The target is a J domain-containing protein from Pseudomonadota.

Target sequence: MRDPYEVLGVTPTAADEAIKTAYRKAARLYHPDKNPDPSAAARFRDIQAAYELLADPARRRDYDLLRQRNLIDDPLAEATSLWASYIEKVIS

Starting antibody Fv, numbered sequentially along each chain (H: marks heavy-chain residues, L: light-chain residues, and target residues have no prefix): VH: QVQLQQSGSEMARPGASVKLPCKASGDTISPGGFHWVKQRHGHGPEWIGNIYLVLDLVNYAEKFKNKVTLTVDRSSRTVYMHLSRLTSEDSAVYYCTRFGFLRSYLYWGQGTSLTVSS VL: DILMTQTPLSLPVSLGDQASISCRSSQNLLYSDGGNDLEWYLQRPGQSPKLLIYKASNRASGVPDRFSGSGSGTDFTLKISRVEAEDLGIYYCFQAAHMRITFGGGTKLEIK

Computed backbone of the complex, before any changes:
């Protein structure tokens, strides 16, 4: 699962309003009713998931903390594991 | 957790309009939006449309685009479905629904039973 | 829109029987992530739908292991290995993309 900041095209230090603006732009671009690209639905789902994580201050703080701790060792592997772990915690 | 509170029963006369509420509580961040579903007695459910609160977008099934208007009151976190020019065919149970966190699965309101009669 | 077709419309059973319900979609529901975007719900009289199976084959939390979902692409099956009284009601399959939800016509599971 991709890093939500990369999915939205913003830096990890972006302000909440910048994240919302990026989400609205990306989600409107890939909206399946407006975008005939076969991959638009998958991109739209990723964009929505990224915003759902980053829009909540508590979820964002938890993600940022774990992301920062894990960037030194293996950033790609740790970001993927963090995302999967967070999903499992919230779903269960 | 998401909870969707709907009114239980609504009565209306033919030709009138009605406004059905769906109030969300719990995890209220929902970029996937809110959907409305109609189920007539003895029939299968059918999708009416959806409203995306952060995107400010509304989509309707073709059958319903001239019958239904979806709106939101953001301060009370309530989505409304407005039905106009009511007929007996509008008598049904109307459900609101939305996905849980990270598109886990759908949460459903208890439904509003609308009766349109003379 | 994606059309969803369920068979049978009515399925009379005795308690303890196996039951099998078929769902067919007009379009392939297999997405590039390997998931089939199909859910199975049970609706008891006067109640909201209750999720049984998501992504075609995953049981929802609290759903007994006598329920199993299978299939891929356009053809899907829900099986109940030993029907119990609480399993009676109307079963729906549906696809639930972010934009639109479409439903099967329902299968009423009832005592013979």
């Amino acid at each position: 699962m991709r890093d939500p900041y990369e999915v939205l095209g913003v830096t990890p230090t972006a302000a909440d309003e910048a994240i919302k603006t990026a989400y609205r732009k990306a989600a409107r671009l890939y909206h399946p009713d407006k975008n005939p690209d076969p991959s638009a639905a998958a991109r739209f789902r990723d964009i929505q998931a990224a915003y759902e994580l980053l829009a909540d201050p508590a979820r964002r703080r938890d993600y940022d903390l774990l992301r920062q701790r894990n960037l030194i060792d293996d950033p790609l592997a740790e970001a993927t594991s963090l995302w999967a772990s967070y999903i499992e915690k919230v779903i269960s | 957790q998401v909870q969707l509170q709907q009114s239980g029963s609504e009565m209306a006369r033919p030709g009138a309009s009605v406004k059905l509420p769906c109030k969300a509580s719990g995890d209220t961040i929902s970029p996937g939006g809110f959907h409305w579903v109609k189920q007539r007695h003895g029939h299968g459910p059918e999708w009416i449309g959806n409203i995306y609160l952060v995107l400010d977008l509304v989509n309707y099934a073709e059958k319903f685009k001239n019958k239904v208007t979806l709106t939101v009151d953001r301060s009370s976190r309530t989505v409304y479905m407005h039905l106009s020019r009511l007929t007996s065919e509008d008598s049904a149970v109307y459900y609101c629904t939305r996905f849980g966190f990270l598109r886990s699965y759908l949460y459903w309101g208890q439904g509003t039973s609308l009766t349109v009669s003379s | 829109d994606i059309l969803m077709t369920q068979t049978p419309l009515s399925l009379p059973v005795s308690l303890g029987d196996q039951a099998s319900i078929s769902c067919r979609s007009s379009q392939n529901l297999l997405y590039s992530d390997g998931g089939n975007d199909l859910e199975w719900y049970l609706q008891r009289p006067g109640q909201s739908p209750k999720l049984l199976i998501y992504k075609a084959s995953n049981r929802a939390s609290g759903v007994p292991d006598r329920f199993s979902g299978s299939g891929s692409g356009t053809d899907f099956t829900l099986k109940i290995s030993r029907v119990e009284a609480e399993d009676l009601g109307i079963y729906y399959c549906f696809q639930a993309a972010h934009m639109r939800i479409t439903f099967g016509g329902g299968t009423k599971l009832e005592i013979k």

All structures and outcomes here are computed rather than measured, with effects on binding inferred from predicted complexes.

## Round 1

How does the starting design, our first reference, respond to H:P31Y with L:R100N? The variant underperforms badly in silico. In the reference, H:P31 of CDR-H1 nestles against Y23, Y51 and E52, and L:R100 of CDR-L3 forms a salt bridge with D33. Tyrosine may be too bulky and asparagine lacks the charge, but the variant cannot be placed reliably enough to tell.

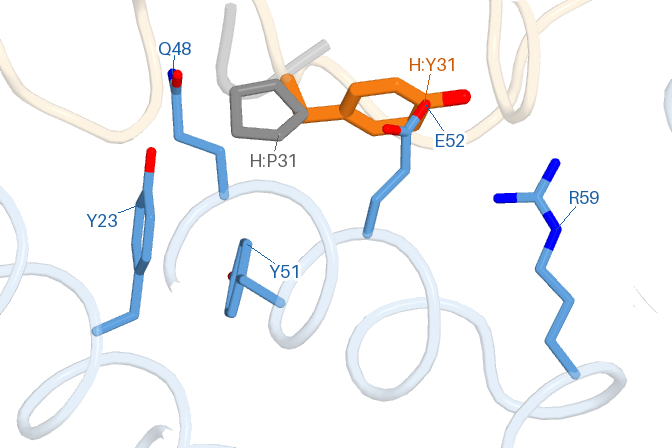
H:P31Y overlaid on the reference pose near Y23, Y51 and E52, with the old side chain gray, the new one orange and target residues blue. These views use one predicted model apiece and draw its polar contacts as dashes; some don't hold up in repeat predictions, and the text doesn't count them.

## Round 2

What about H:P31A with H:Y52E? This pair outperforms the reference in silico and replaces it. Alanine stays against Y23 and E52, and its backbone hydrogen bond moves from Q48 to E52. In CDR-H2, H:Y52 leaned on F44, whereas glutamate hydrogen-bonds to H31. Either the smaller side chain or the new polar contact could be responsible.

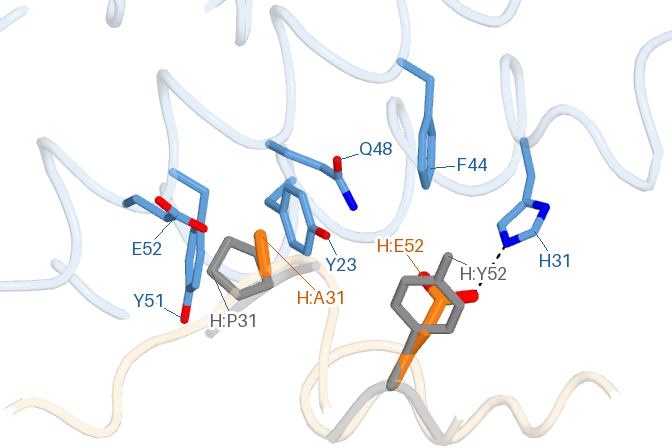
H:P31A and H:Y52E with Y23, H31, F44, Q48 and E52.

## Round 3

What follows from H:A31R with L:S32Y? The design falls far behind in silico. Arginine leaves the alanine's site and only grazes A55 and D56, while H:D27 loses its salt bridge to R59. The CDR-L1 tyrosine gains a hydrogen bond to D46 where serine had no steady partner, so displacement of CDR-H1 seems the likelier cause.

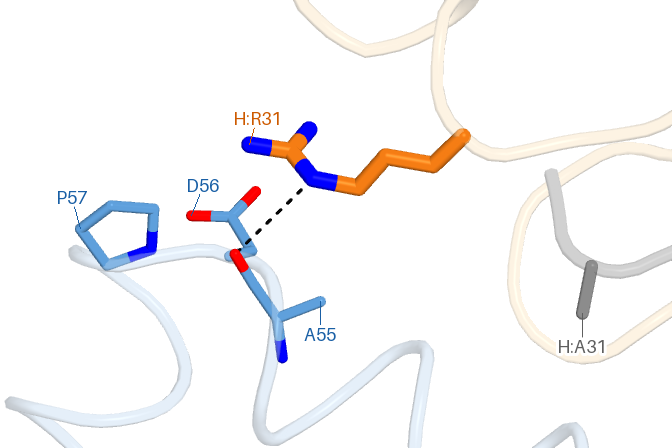
H:A31R near A55, D56 and P57, with the old binder overlaid on the new pose.

## Round 4

How do H:L57Y and H:G100S fare? They outperform the reference in silico and are carried forward. H:L57 of CDR-H2 merely brushed H31, while tyrosine lies against H31 and K34. In CDR-H3, serine adds a hydroxyl that hydrogen-bonds to E52, which glycine hardly reached. Nearby, H:N59 gains a hydrogen bond to D33, and H:F101 a backbone one to R45.

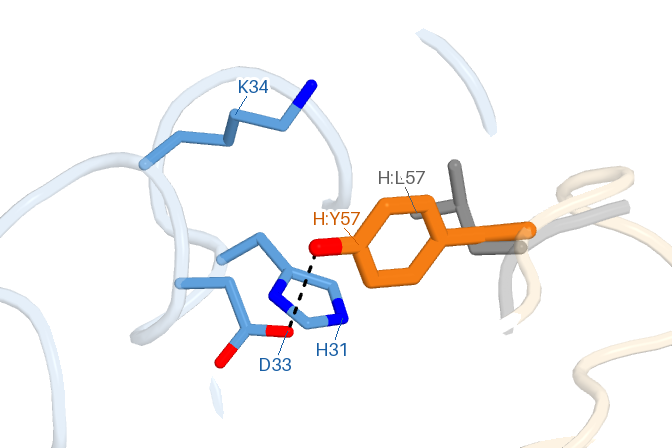
H:L57Y beside H31, D33 and K34.

## Round 5

What do H:F99E and L:R100H do? In silico, they underperform by a wide margin. Histidine loses the salt bridge to D33, and the antibody docks differently, with the glutamate skimming M1. H:F99 had little contact with R45 and E52, so its ring may matter more for supporting CDR-H3.

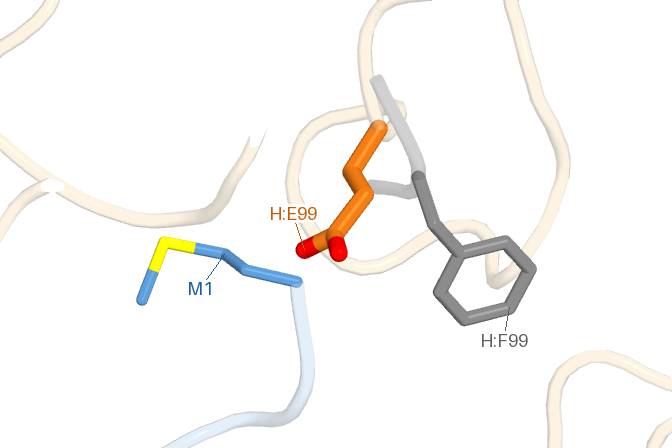
H:F99E near M1, with the old binder overlaid on the new pose.

## Round 6

What if H:Y57L restores the leucine, alongside L:A97T? The result is about level in silico, and the reference stays. Leucine gives up the K34 contact, and H:N59 its bond to D33. Threonine in CDR-L3, like alanine, only brushes F44 and R45. Unless threonine compensates, this suggests that H:S100 supplied more of the round 4 gain than H:Y57.

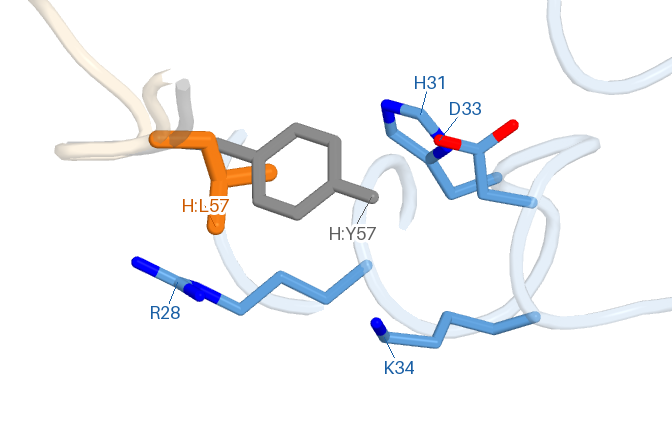
H:Y57L with R28, H31, D33 and K34.

## Round 7

Where do two glycines, H:F101G and L:A97G, leave the design? It underperforms heavily in silico. The H:F101 ring rested against R45, Q48 and A49; glycine keeps only the backbone bond to E52. L:G97 loses the alanine's faint contacts. The missing ring probably costs most, though glycines may also loosen both loops.

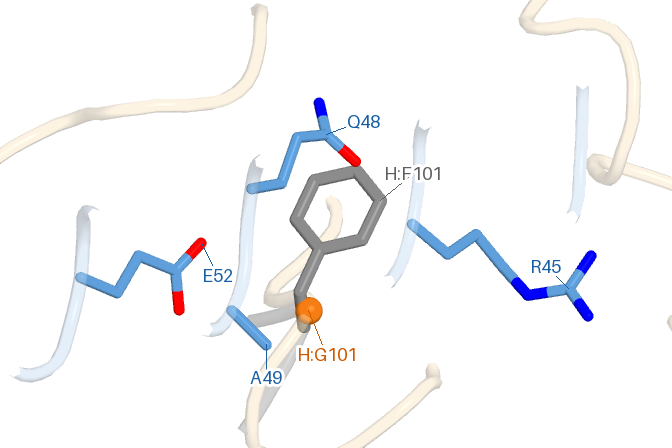
H:F101G with R45, Q48, A49 and E52.

## Round 8

How does H:E52Y combine with L:R100P? The combination underperforms in silico. The restored tyrosine loses the hydrogen bond to H31 and makes only glancing contacts, while proline cannot form the D33 salt bridge. H:L55 also loses its backbone bond to R28. Both mutations remove polar contacts, so their shares cannot be separated.

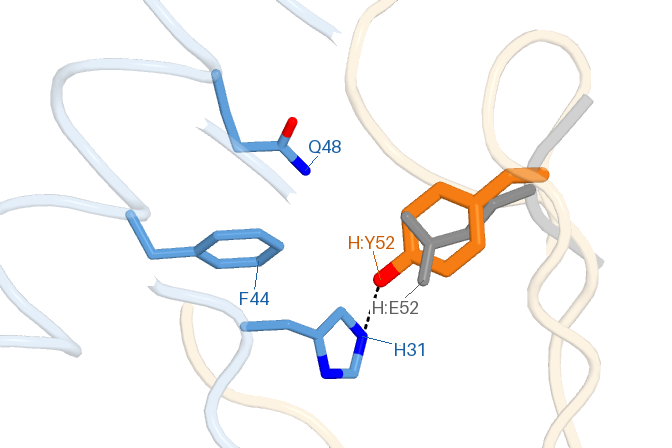
H:E52Y near H31, F44 and Q48.

## Round 9

What comes of enlarging two residues with H:A31L and H:S100T? The reference stays ahead, as the variant underperforms in silico. Leucine keeps Y51 and E52 but trades Q48 for A55. Threonine, despite its hydroxyl, loses the hydrogen bond to E52, and H:F101 loses its backbone bond to R45. Space around E52 appears tight.

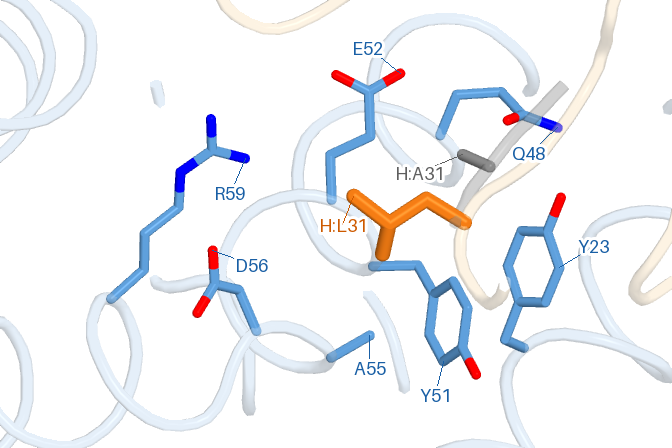
H:A31L with Q48, Y51, E52 and A55.

## Round 10

What happens with the acidic pair L:Y31D and L:A97D near R45? It underperforms sharply in silico. L:Y31 of CDR-L1 lay against R45 and hydrogen-bonded to it, but the shorter aspartate scarcely reaches it. L:D97 loses the alanine's light touch on F44 and R45, and L:D33 ends up near the like-charged D46. Opposite charge alone seems a poor substitute for fit.

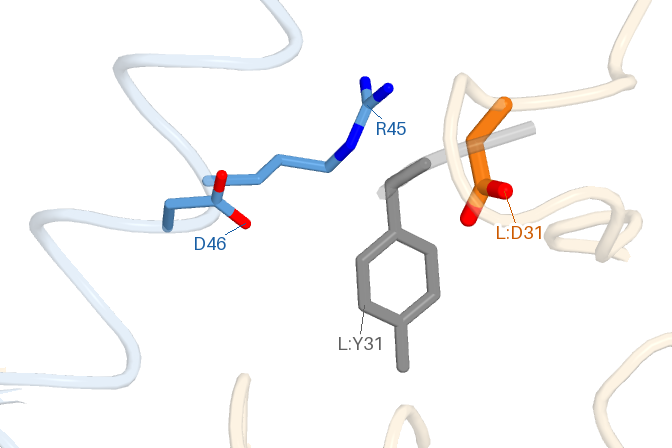
L:Y31D beside R45 and D46.

## Round 11

And H:F101Y with L:M99S? This design outperforms the reference in silico and takes its place. Tyrosine preserves the phenylalanine's contacts with R45, Q48 and A49, along with the backbone bonds. In CDR-L3, methionine touched H31 and F44, whereas serine sits against P32 and hydrogen-bonds to D33. The visible change is at the serine, although neither mutation is tested alone.

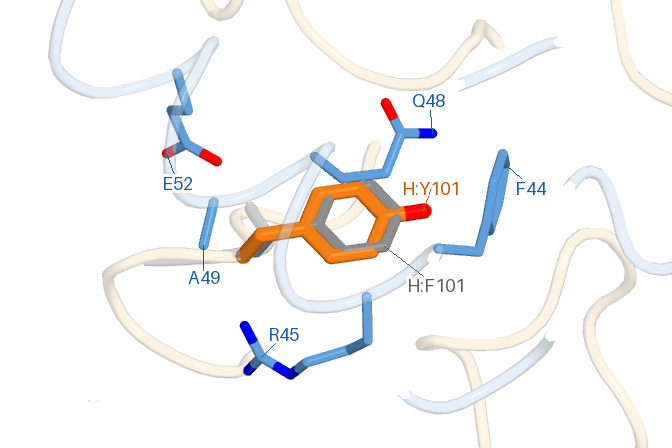
H:F101Y with F44, R45, Q48, A49 and E52.

## Round 12

What is the effect of H:D27N with H:V54I? The variant ties with the reference in silico and is not kept. Asparagine in CDR-H1 gives up the R59 salt bridge but also escapes the like charge of D56, changes that may cancel. Isoleucine in CDR-H2 keeps the valine's contacts with K20, Y23 and Y51 and adds side-chain contact with R24.

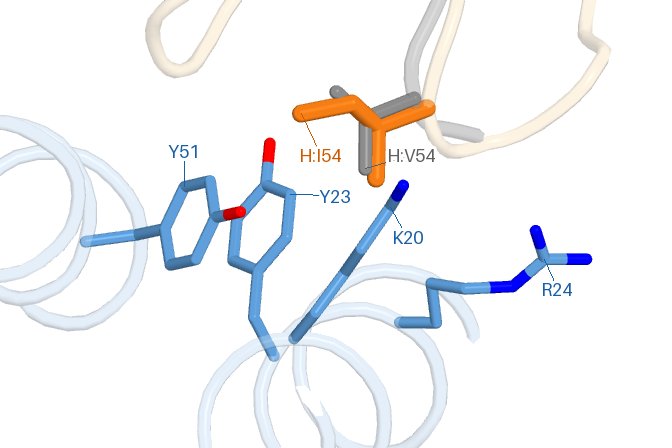
H:V54I among K20, Y23, R24 and Y51.

## Round 13

How does the interface respond to H:L55K and H:L102F? The design underperforms severely in silico. H:L55 fitted against Y23, R24 and A27, and H:L102 among A49, E52, L53, R59 and I91. Lysine could be repelled by R24 and R28, and phenylalanine could crowd its site. With no trustworthy pose for the variant, both remain guesses.

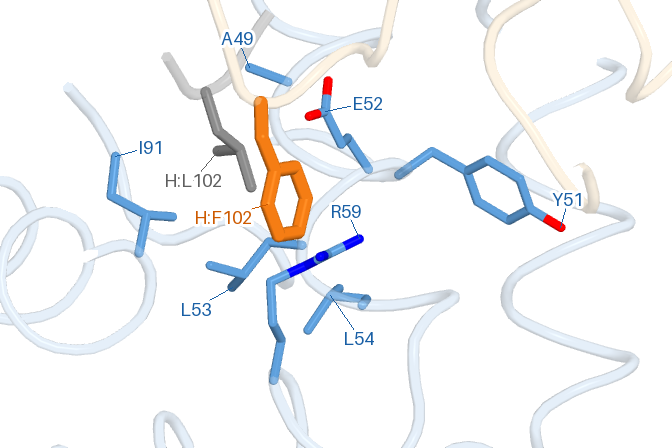
H:L102F overlaid on the reference pose near A49, E52, L53, R59 and I91.

## Round 14

What does moving a charge with H:V54D and L:D37Q achieve? Performance in silico is essentially unchanged, so the reference stands. Aspartate keeps the valine's contacts and adds a salt bridge to K20 and a hydrogen bond to Y51. Glutamine in CDR-L1 still touches R45 but loses the salt bridge, which L:D33 takes over. Gains and losses may balance.

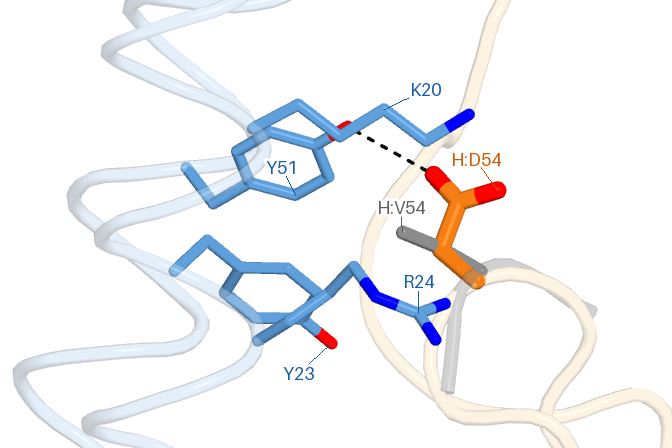
H:V54D among K20, Y23, R24 and Y51.

## Round 15

What if H:F99E is paired with L:Y31K? The variant underperforms greatly in silico, and its placement is too uncertain to read. Lysine replaces a ring that lay against A42 and R45, and may repel that arginine. Glutamate again removes the H:F99 ring, which hardly touched the target but may brace its loop.

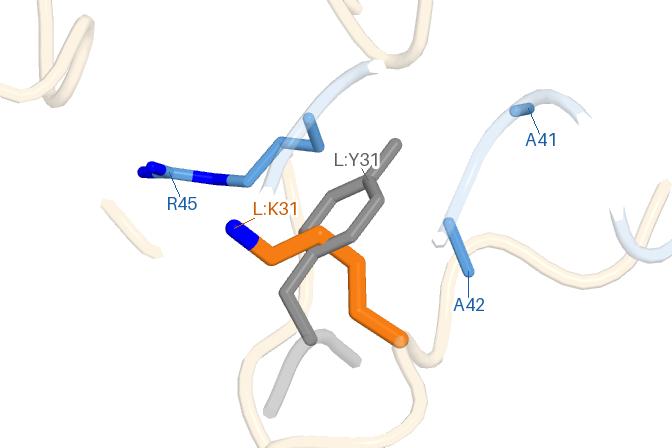
L:Y31K overlaid on the reference pose near A41, A42 and R45.

## Round 16

How do H:D56N and H:F99D compare with the reference? They underperform it by a large margin in silico. Asparagine in CDR-H2 loses the salt bridge to R24, and the antibody shifts to another pose, where H:D99 hydrogen-bonds to the M1 backbone. Every acidic replacement of H:F99 accompanies a changed or uncertain pose, though always with a second mutation.

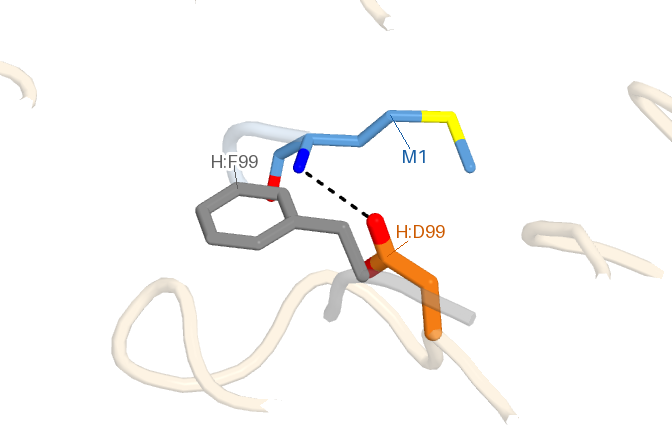
H:F99D near M1, with the old binder overlaid on the new pose.

## What the predictions favor

The best design comes from round 11 and carries H:P31A, H:Y52E, H:L57Y, H:G100S, H:F101Y and L:M99S. It far outperforms the start in silico, with a confidently predicted interface.

Final sequence: VH: QVQLQQSGSEMARPGASVKLPCKASGDTISAGGFHWVKQRHGHGPEWIGNIELVLDYVNYAEKFKNKVTLTVDRSSRTVYMHLSRLTSEDSAVYYCTRFSYLRSYLYWGQGTSLTVSS VL: DILMTQTPLSLPVSLGDQASISCRSSQNLLYSDGGNDLEWYLQRPGQSPKLLIYKASNRASGVPDRFSGSGSGTDFTLKISRVEAEDLGIYYCFQAAHSRITFGGGTKLEIK

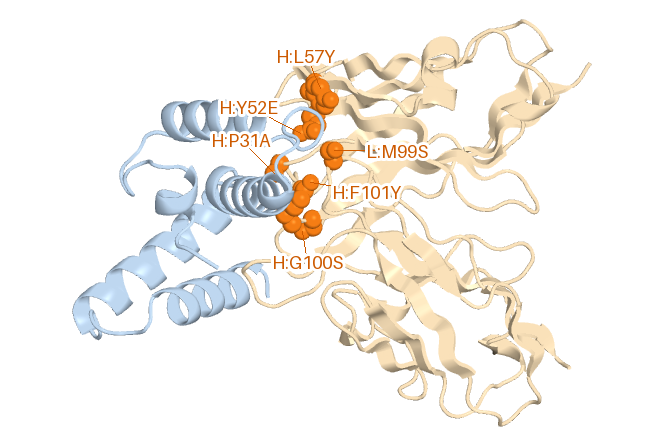
The final complex, with the target pale blue, the binder pale orange and the side chains that differ from the start as orange spheres.

Because mutations come in pairs, individual preferences are inferred. On the helical face around R45, Q48, Y51 and E52, the predictions favor a small residue at H:31, serine at H:100 to bond with E52, and aromatic rings at H:101 and L:31 against R45. Leucines at H:55 and H:102 suit the patches around Y23 and L53, with H:D56 pairing with R24.

The loop from H31 to K34 favors polar partners: glutamate at H:52, serine at L:99 and arginine at L:100. There appears to be more freedom at H:27, H:54, H:57 and L:37.

The changes to avoid, by these predictions, are bulk at H:31, an acid in place of H:F99, removal of the rings beside R45, and loss of the salt bridges to R24 and D33.